Substitutions in a nanobody against a Pseudomonas DUF6957 family protein

The target, a DUF6957 family protein from Pseudomonas: MSQRFPQKPYCLIRDWTIFHIEVTADELSKVHATGQLPMVVFAHSVAEDSQGRFERGDWVRSTMCTSFNEGVLFETRNTVYALIGPGHEQPATLKEVFSFC

The starting nanobody (VHH): QLQLVETGGGLVKPGGSLRLSCVVSGFNIRDYFMAWVRQAPGKELEWVSTIDPEYGFAYYEDSVRGRFTISTDNAKNTLYLQMSSLKPEDTAVYYCARRNKILSPRYSGLDPWGQGTQVTVSS

Modelled complex:
């Protein structure tokens, strides 16, 4: 019997912070046009990654959010992040997200 | 096999313009952040600009803002840097590079890189 419902990868994360990206109206329109929200999550510690992309204890920063279930699930296009334990939310600039030098 | 090939460098007088190209094969640039970095002789690498080709969001180091424009042609899988009002301090080897959109210790650097193209701005 073949797999009936392919499951999206999941990643259990601790010590997480949701960054609300400060965007202009034009930038917001571009993000919304792809079905996303201008939010990313950063975690100091991965507890488990279903595909082994991250080692236990690694930090991680996600791509943009497609769906957020407050305090429970932070979903992106390719990953469901399960939020374990307490966390925080704060603003971030678009430059901080894109500038990786 | 992943490959990034920069072209378009050369010698130009101050105030001049150049357009750099980076032709990418082996991956789809839409799925990554794409960047230009440069290195002047005897100096450390300097970030120039980054683009997310999916959204067209672009960011620039302060010294090039208003003079340089990063762009992509996603159908040709190609990254560009339009440089204008060039100054002697822009003299460097320019590299295009890829960065994952998810960041982690495994995916925190620029990888892969191109071979670079020389830009020389001189009177």
């Amino acid at each position: 019997m073949s797999q009936r419902f392919p499951q999206k990868p999941y990643c259990l994360i601790r010590d997480w912070t949701i960054f609300h990206i400060e965007v202009t109206a034009d930038e917001l329109s571009k993000v919304h046009a792809t079905g996303q929200l201008p939010m990313v999550v950063f975690a100091h510690s991965v507890a488990e990654d279903s595909q082994g992309r991250f080692e236990r204890g690694d930090w991680v920063r996600s791509t943009m959010c497609t769906s957020f279930n407050e305090g429970v699930l932070f979903e992106t296009r390719n990953t469901v992040y399960a939020l374990i334990g307490p966390g925080h939310e704060q603003p971030a600039t678009l430059k901080e997200v894109f500038s990786f030098c | 096999q992943l490959q990034l090939v920069e072209t378009g460098g050369g010698l130009v007088k101050p105030g001049g313009s150049l357009r750099l190209s980076c032709v990418v094969s082996g991956f789809n640039i839409r799925d990554y952040f794409m960047a230009w970095v440069r290195q002047a002789p005897g100096k450390e690498l300097e970030w120039v600009s980054t683009i997310d080709p999916e959204y067209g969001f672009a960011y620039y180091e302060d010294s090039v803002r208003g003079r340089f424009t990063i762009s992509t042609d996603n159908a040709k899988n190609t990254l560009y840097l339009q440089m204008s009002s060039l100054k002697p301090e822009d003299t460097a080897v320019y590299y295009c590079a890829r960065r994952n959109k998810i960041l982690s210790p495994r995916y925190s650097g620029l990888d892969p890189w191109g071979q670079g193209t020389q830009v020389t701005v001189s009177s």

All structures and binding changes described here are a computational model's predictions, not observations. Numbering runs sequentially along each chain rather than by an antibody scheme. Target residues are always labelled as such; all others are the nanobody's.

At the start, CDR3 lies along target loop residues R53, F54, D58, W59 and R61. CDR2 meets a helix bearing target E27, K30, V31 and T34, and also reaches target R77. F33 in CDR1 and Y59 in CDR2 cover a hydrophobic patch of target L94, F98 and F100. Each mutant is built on and compared with the template, the best design so far.

1. E54Y/Y59M/L103Y is far less likely to bind, by the model. In the template, E54 forms a salt bridge with target R77, Y59 rests on target L94 and F98, and L103 lies against target W59 and R61. Losing the bridge may contribute, but the mutant cannot be placed reliably.

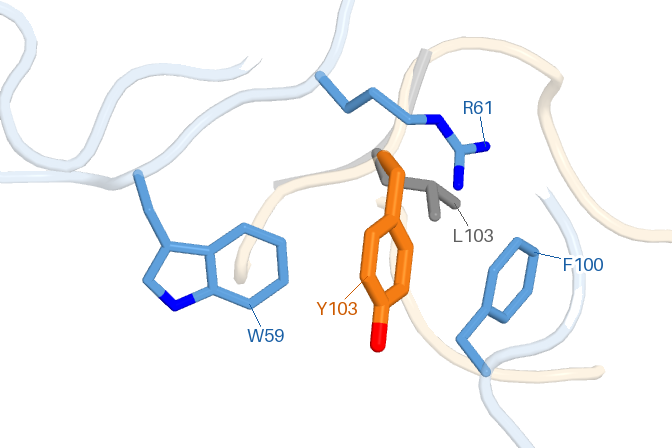
L103Y beside target W59, R61 and F100, with the old side chain gray, the new one orange and target residues blue. Each close-up shows one of several predicted models, with close polar atoms joined by dashes; the discussion ignores those that don't recur across predictions.

2. P105F/R106Y makes predicted binding far less likely. The template's P105 touches target D58 and W59, while R106 hydrogen-bonds to the backbone of target R53. No dependable complex emerges, so a poor fit for two bulky rings is only a guess.

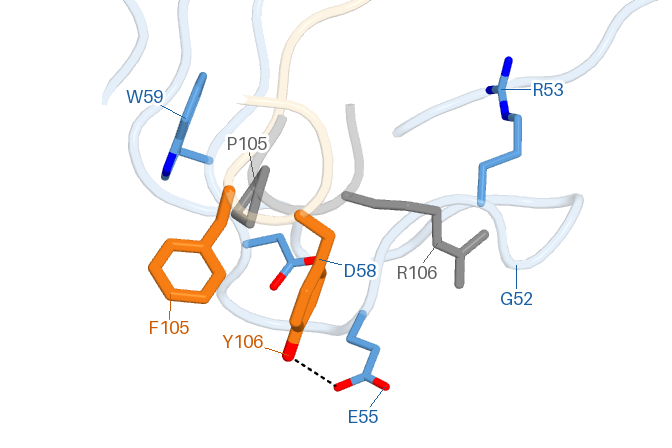
P105F and R106Y with target R53, E55, D58 and W59.

3. Y55D/I102E/R106K/Y107R is more likely to bind, by the model, and becomes the template. The nanobody shifts. D55 gives up tyrosine's packing against target V31 and M64, keeps the hydrogen bond to target Q36, and forms a salt bridge with target R77, as does D52. K106 pairs with target E55, while E102 and R107 stay against target F54. Better charge matching plausibly explains the gain.

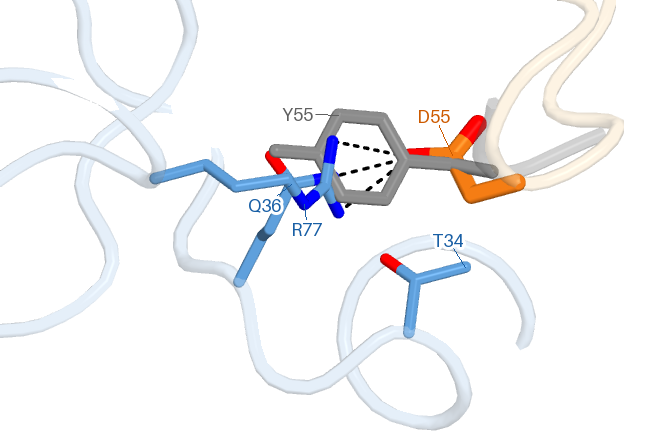
Y55D with target T34, Q36 and R77, the old binder laid onto the new pose.

4. With L103G/L110I, the model finds binding far less likely. G103 keeps the backbone hydrogen bond to target R61 but has no side chain to cover target W59 and R61. I110 loses leucine's contact with target F100. Either loss of packing could be responsible.

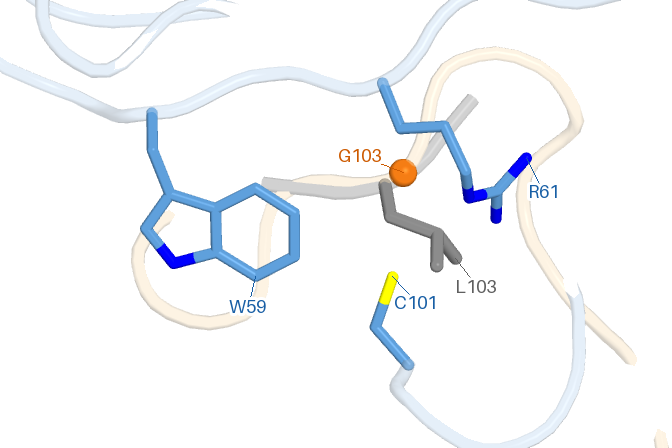
L103G with target W59, R61 and C101.

5. F33V/F57Y/L103M/R107F is predicted to be far less likely to bind. Valine removes the ring that meets target F98 and F100. The other substitutions alter residues touching the target's helix (F57) and loop (L103, R107). Without a trustworthy structure, the cause stays open.

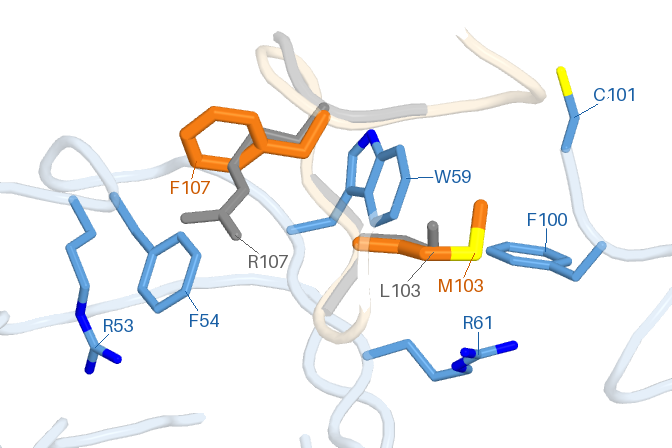
L103M and R107F near target F54, W59 and R61.

6. R99K/E102D/K106Y is less likely to bind, by the model. D102 gains a salt bridge to target R53 and hydrogen bonds to target T79 and Y81. However, Y106 cannot keep the salt bridge with target E55, and K99 lacks arginine's packing against target F100. These losses may outweigh the new bonds.

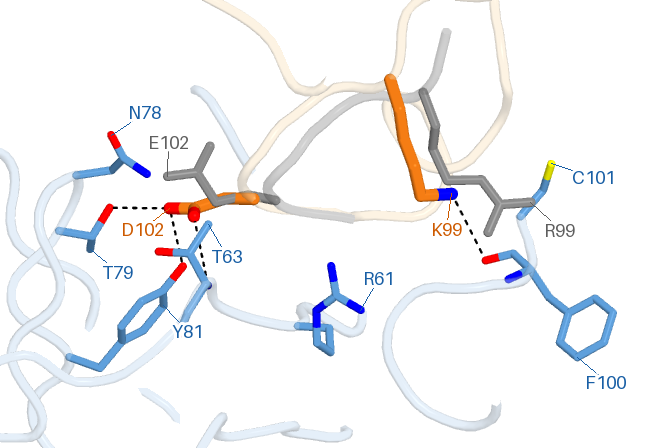
E102D and R99K with target T63, T79, Y81 and F100.

7. For M34L/D55K/K101A/K106R, computed binding is far less likely. The mutant's placement is uncertain, but the template suggests a reason: D55 pairs with target R77, and lysine would turn that attraction into repulsion. The other substitutions may also contribute.

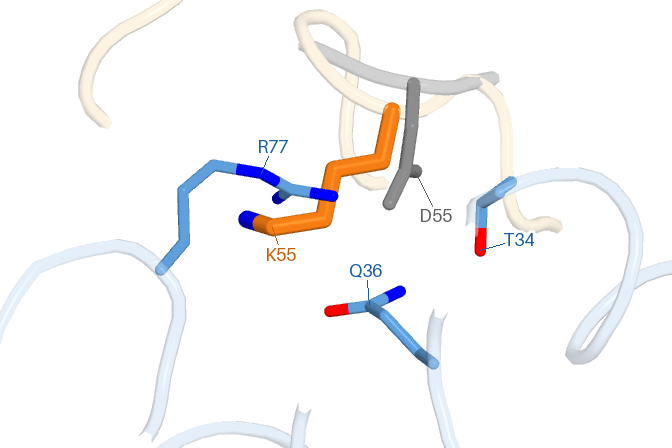
D55K with target T34, Q36 and R77, the mutant laid onto the earlier design's pose.

8. N100Y/L103D is more likely to bind in the model and is carried forward. D103 preserves leucine's contacts with target W59 and R61 and adds a hydrogen bond to target S99. Y100, like the asparagine before it, makes no stable contact, but the neighbouring K101 backbone now bonds to target R61. An acid may suit that arginine's surroundings even without a salt bridge.

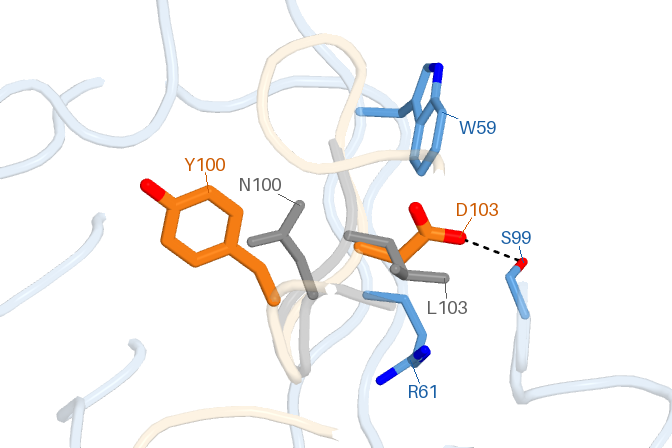
L103D and N100Y with target W59, R61 and S99.

9. F33W/A35M/P105R makes binding more likely, by the model, and is the new template. The larger W33 ring keeps target F98 and also reaches target R61 and T63, whereas M35 only grazes target F98. R105 retains proline's packing and adds a salt bridge to target D58. The nanobody shifts, bringing framework W47 onto target L94, K95 and F98. Broader packing and the new charge pair may both help.

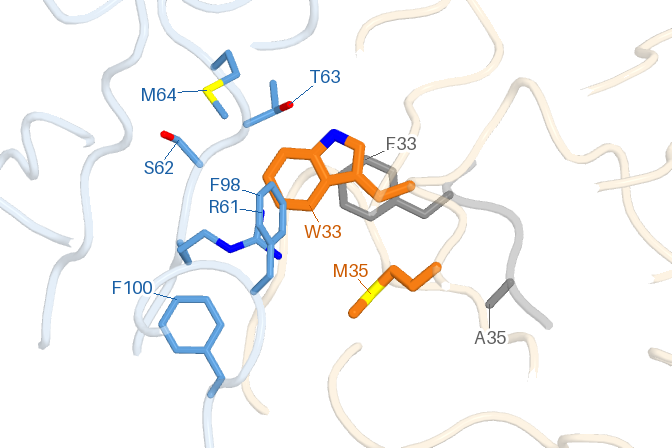
F33W and A35M with target R61, T63, F98 and F100.

10. The model rates E102L/D103Y/S104H far less likely to bind. By now E102 hydrogen-bonds to target T76, T79 and Y81 and pairs with target R53. Leucine's side chain can do neither and simply touches target F54. H104 loses serine's bond to the backbone of target W59, while Y103 keeps the existing contacts. The lost polar network is the likeliest cause.

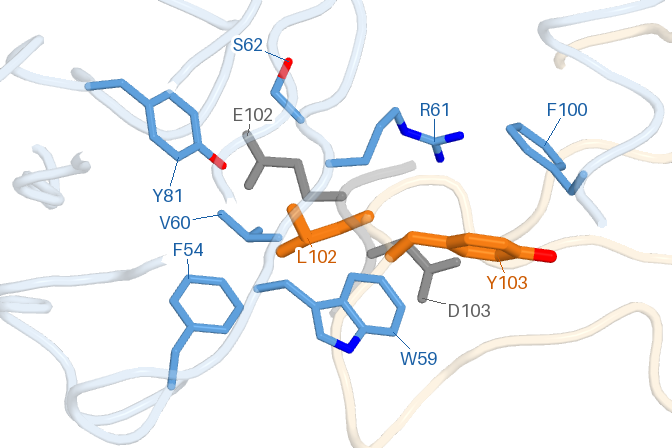
E102L and D103Y with target F54, W59, R61 and Y81.

11. D103T/S104T/R107G is less likely to bind, by the model. Both threonines preserve their predecessors' contacts, although T103 removes a negative charge near target R61. G107 gives up packing against target R53 and F54, and E102 loses its bridge to target R53. Any of these could account for the decline.

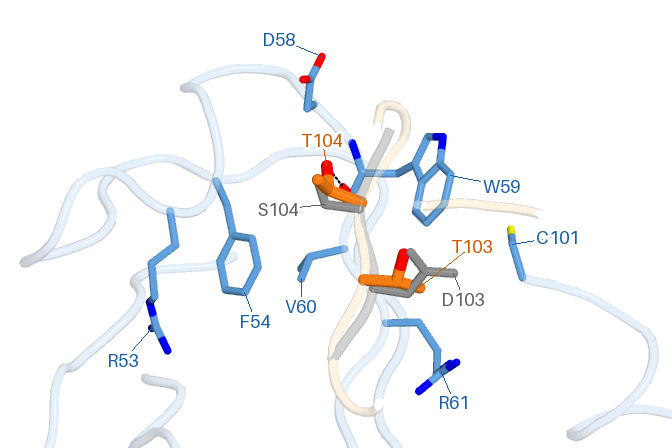
D103T and S104T with target F54, W59 and R61.

12. W33F/D55F/E102I/R107Y leaves predicted binding far less likely. The nanobody shifts, and F33 no longer reaches target R61 or T63. F55 lies against the target helix but forfeits the bonds to target Q36 and R77, and I102 abandons target T76, T79 and Y81. Hydrophobic contact seems a poor replacement for these directional bonds.

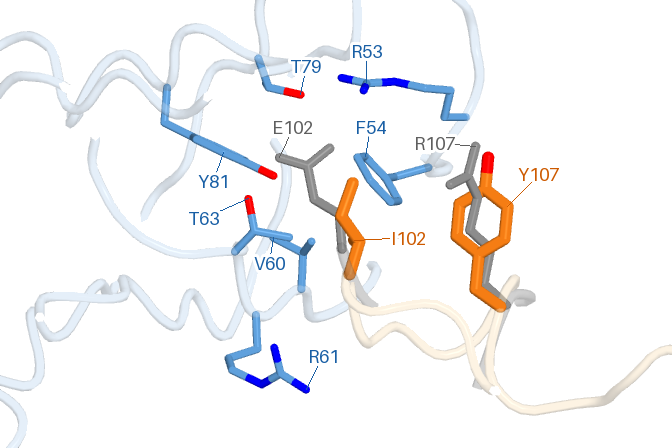
E102I and R107Y with target R53, F54, V60, T79 and Y81.

13. Y100P/K101A/R105S is far less likely to bind, according to the model. The template's backbone at 100 and 101 hydrogen-bonds to target R61, and at 101 also to target T63. All these bonds disappear, perhaps because the loop changes shape. S105 bonds to the backbone of target W59 but loses the salt bridge to target D58.

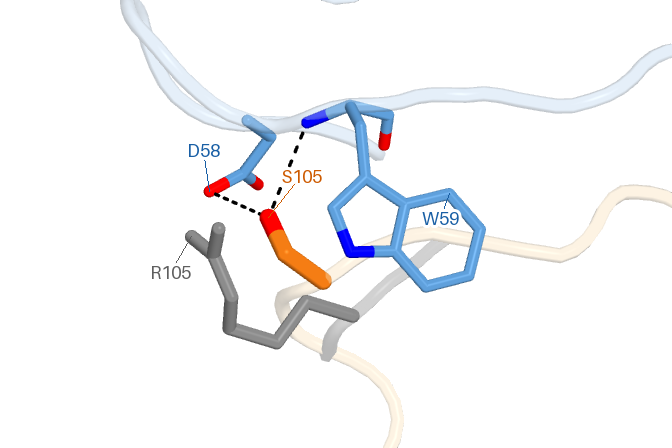
R105S with target D58 and W59.

14. With D55T/R99L, modelled binding is far less likely. T55 still touches target T34 but loses target Q36 and R77. L99 removes a positive charge close to target R61, yet its side chain cannot donate arginine's hydrogen bonds to the backbone of target V97 and F98. Relieving the repulsion apparently does not repay the combined losses.

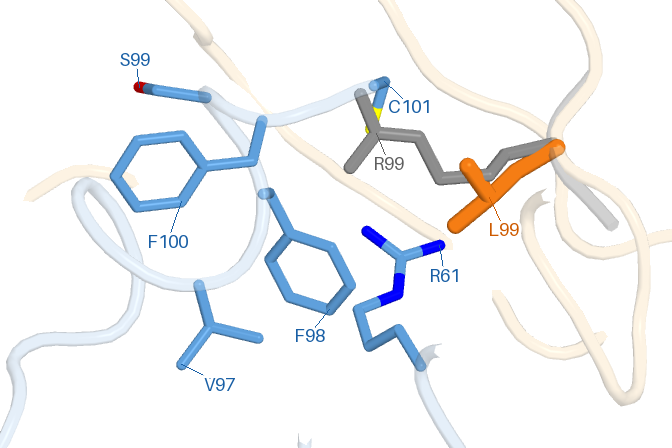
R99L with target R61, V97, F98 and C101.

15. K101A/K106R is far less likely to bind, by the model. R106 bridges to target D58 as well as target E55, which looks favorable. But A101 loses the backbone bonds to target R61 and T63, and W33 loses contact with both. Alanine has the same backbone groups as lysine, so the lysine side chain may help indirectly by positioning the loop.

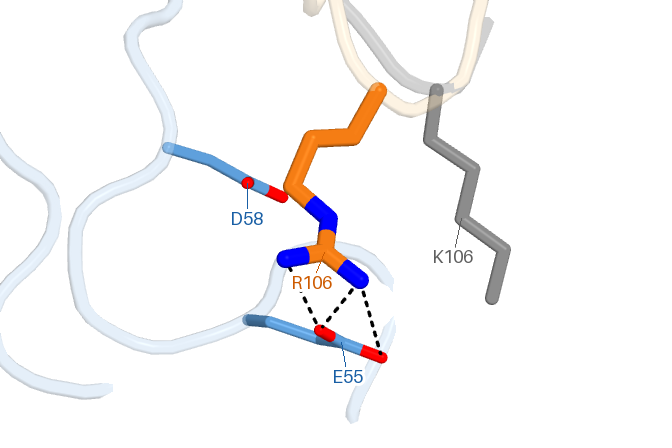
K106R with target E55 and D58.

16. K101A/D103L/S104D/K106R is predicted to be far less likely to bind. Again R106 gains a salt bridge while A101 loses its backbone bonds. L103 keeps aspartate's contacts, but D104 drops the bond to target W59. The repeated pattern casts suspicion on K101A without isolating it.

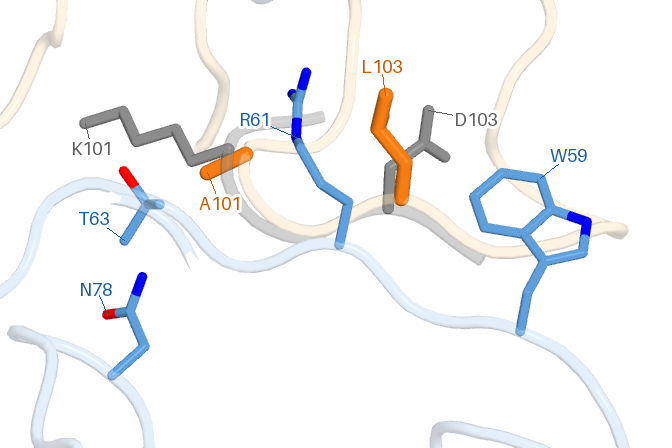
D103L and K101A with target W59, R61, T63 and N78.

17. M34L/D103E/S108A/G109P is more likely to bind, by the model, and becomes the template. E103, one methylene longer than aspartate, forms a salt bridge with target R61 while keeping the backbone bond. A108 leaves target W59, and neither L34 nor P109 makes a lasting contact. The backbones of R105 and K106 gain bonds to target D58. The bridge may help, as may stiffening of the loop by proline.

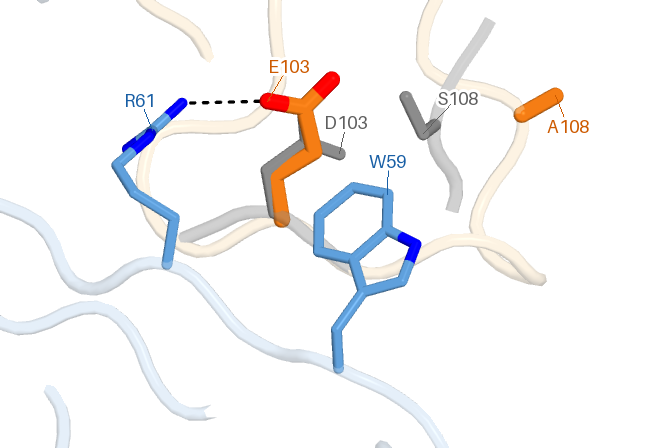
D103E and S108A with target W59 and R61.

18. For W33F/Y100P/R105P/R107S, the model finds binding far less likely. F33 merely brushes target T63, where tryptophan also covers target R61, V97 and F98. P100 loses the backbone bond to target R61, P105 the salt bridge to target D58, and S107 the contact with target F54. The damage is probably cumulative.

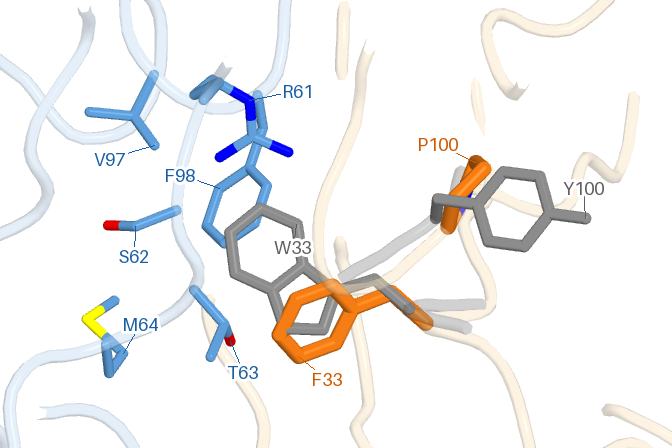
W33F and Y100P with target R61, T63, V97 and F98.

The best design is mutant 17, which inherits from mutants 3, 8 and 9 and is predicted to be far more likely to bind than the start. In all, it carries F33W/M34L/A35M/Y55D/N100Y/I102E/L103E/P105R/R106K/Y107R/S108A/G109P.

Its sequence: QLQLVETGGGLVKPGGSLRLSCVVSGFNIRDYWLMWVRQAPGKELEWVSTIDPEDGFAYYEDSVRGRFTISTDNAKNTLYLQMSSLKPEDTAVYYCARRYKEESRKRAPLDPWGQGTQVTVSS

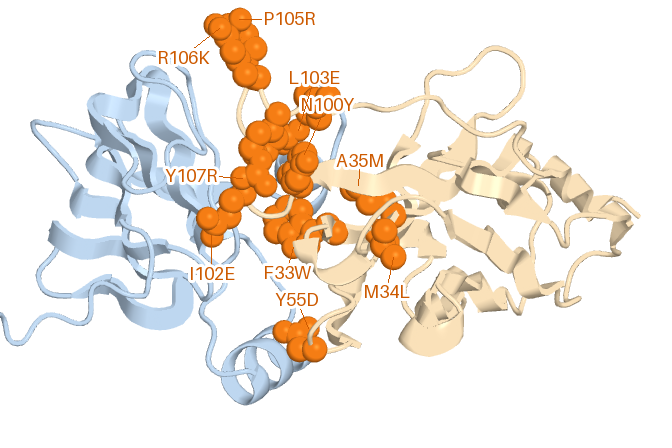
The final complex, with the target pale blue, the binder pale orange and side chains that differ from the start as orange spheres.

The predictions favor charges matched to their local partners: an acid at 55 for target R77 and Q36, glutamate at 103 for target R61, and bases at 105 and 106 for target D58 and E55. Glutamate at 102 suits the hydroxyl-bearing cluster of target T76, T79 and Y81. Large aromatics at 33, 47 and 59 cover the patch around target F98, while R99 bonds to the nearby target backbone and R107 rests on target F54. CDR3 should keep its backbone bonds to target R61 and T63, as it does with Y100, K101 and E103.

The predictions disfavor mutants with hydrophobic residues at 102, no acid at 55, proline at 100, alanine at 101, glycine at 103 or a smaller side chain at 33. Because every mutant combines substitutions, each of these preferences is an inference. Across them, a new contact often fails to compensate when established hydrogen bonds or salt bridges are lost.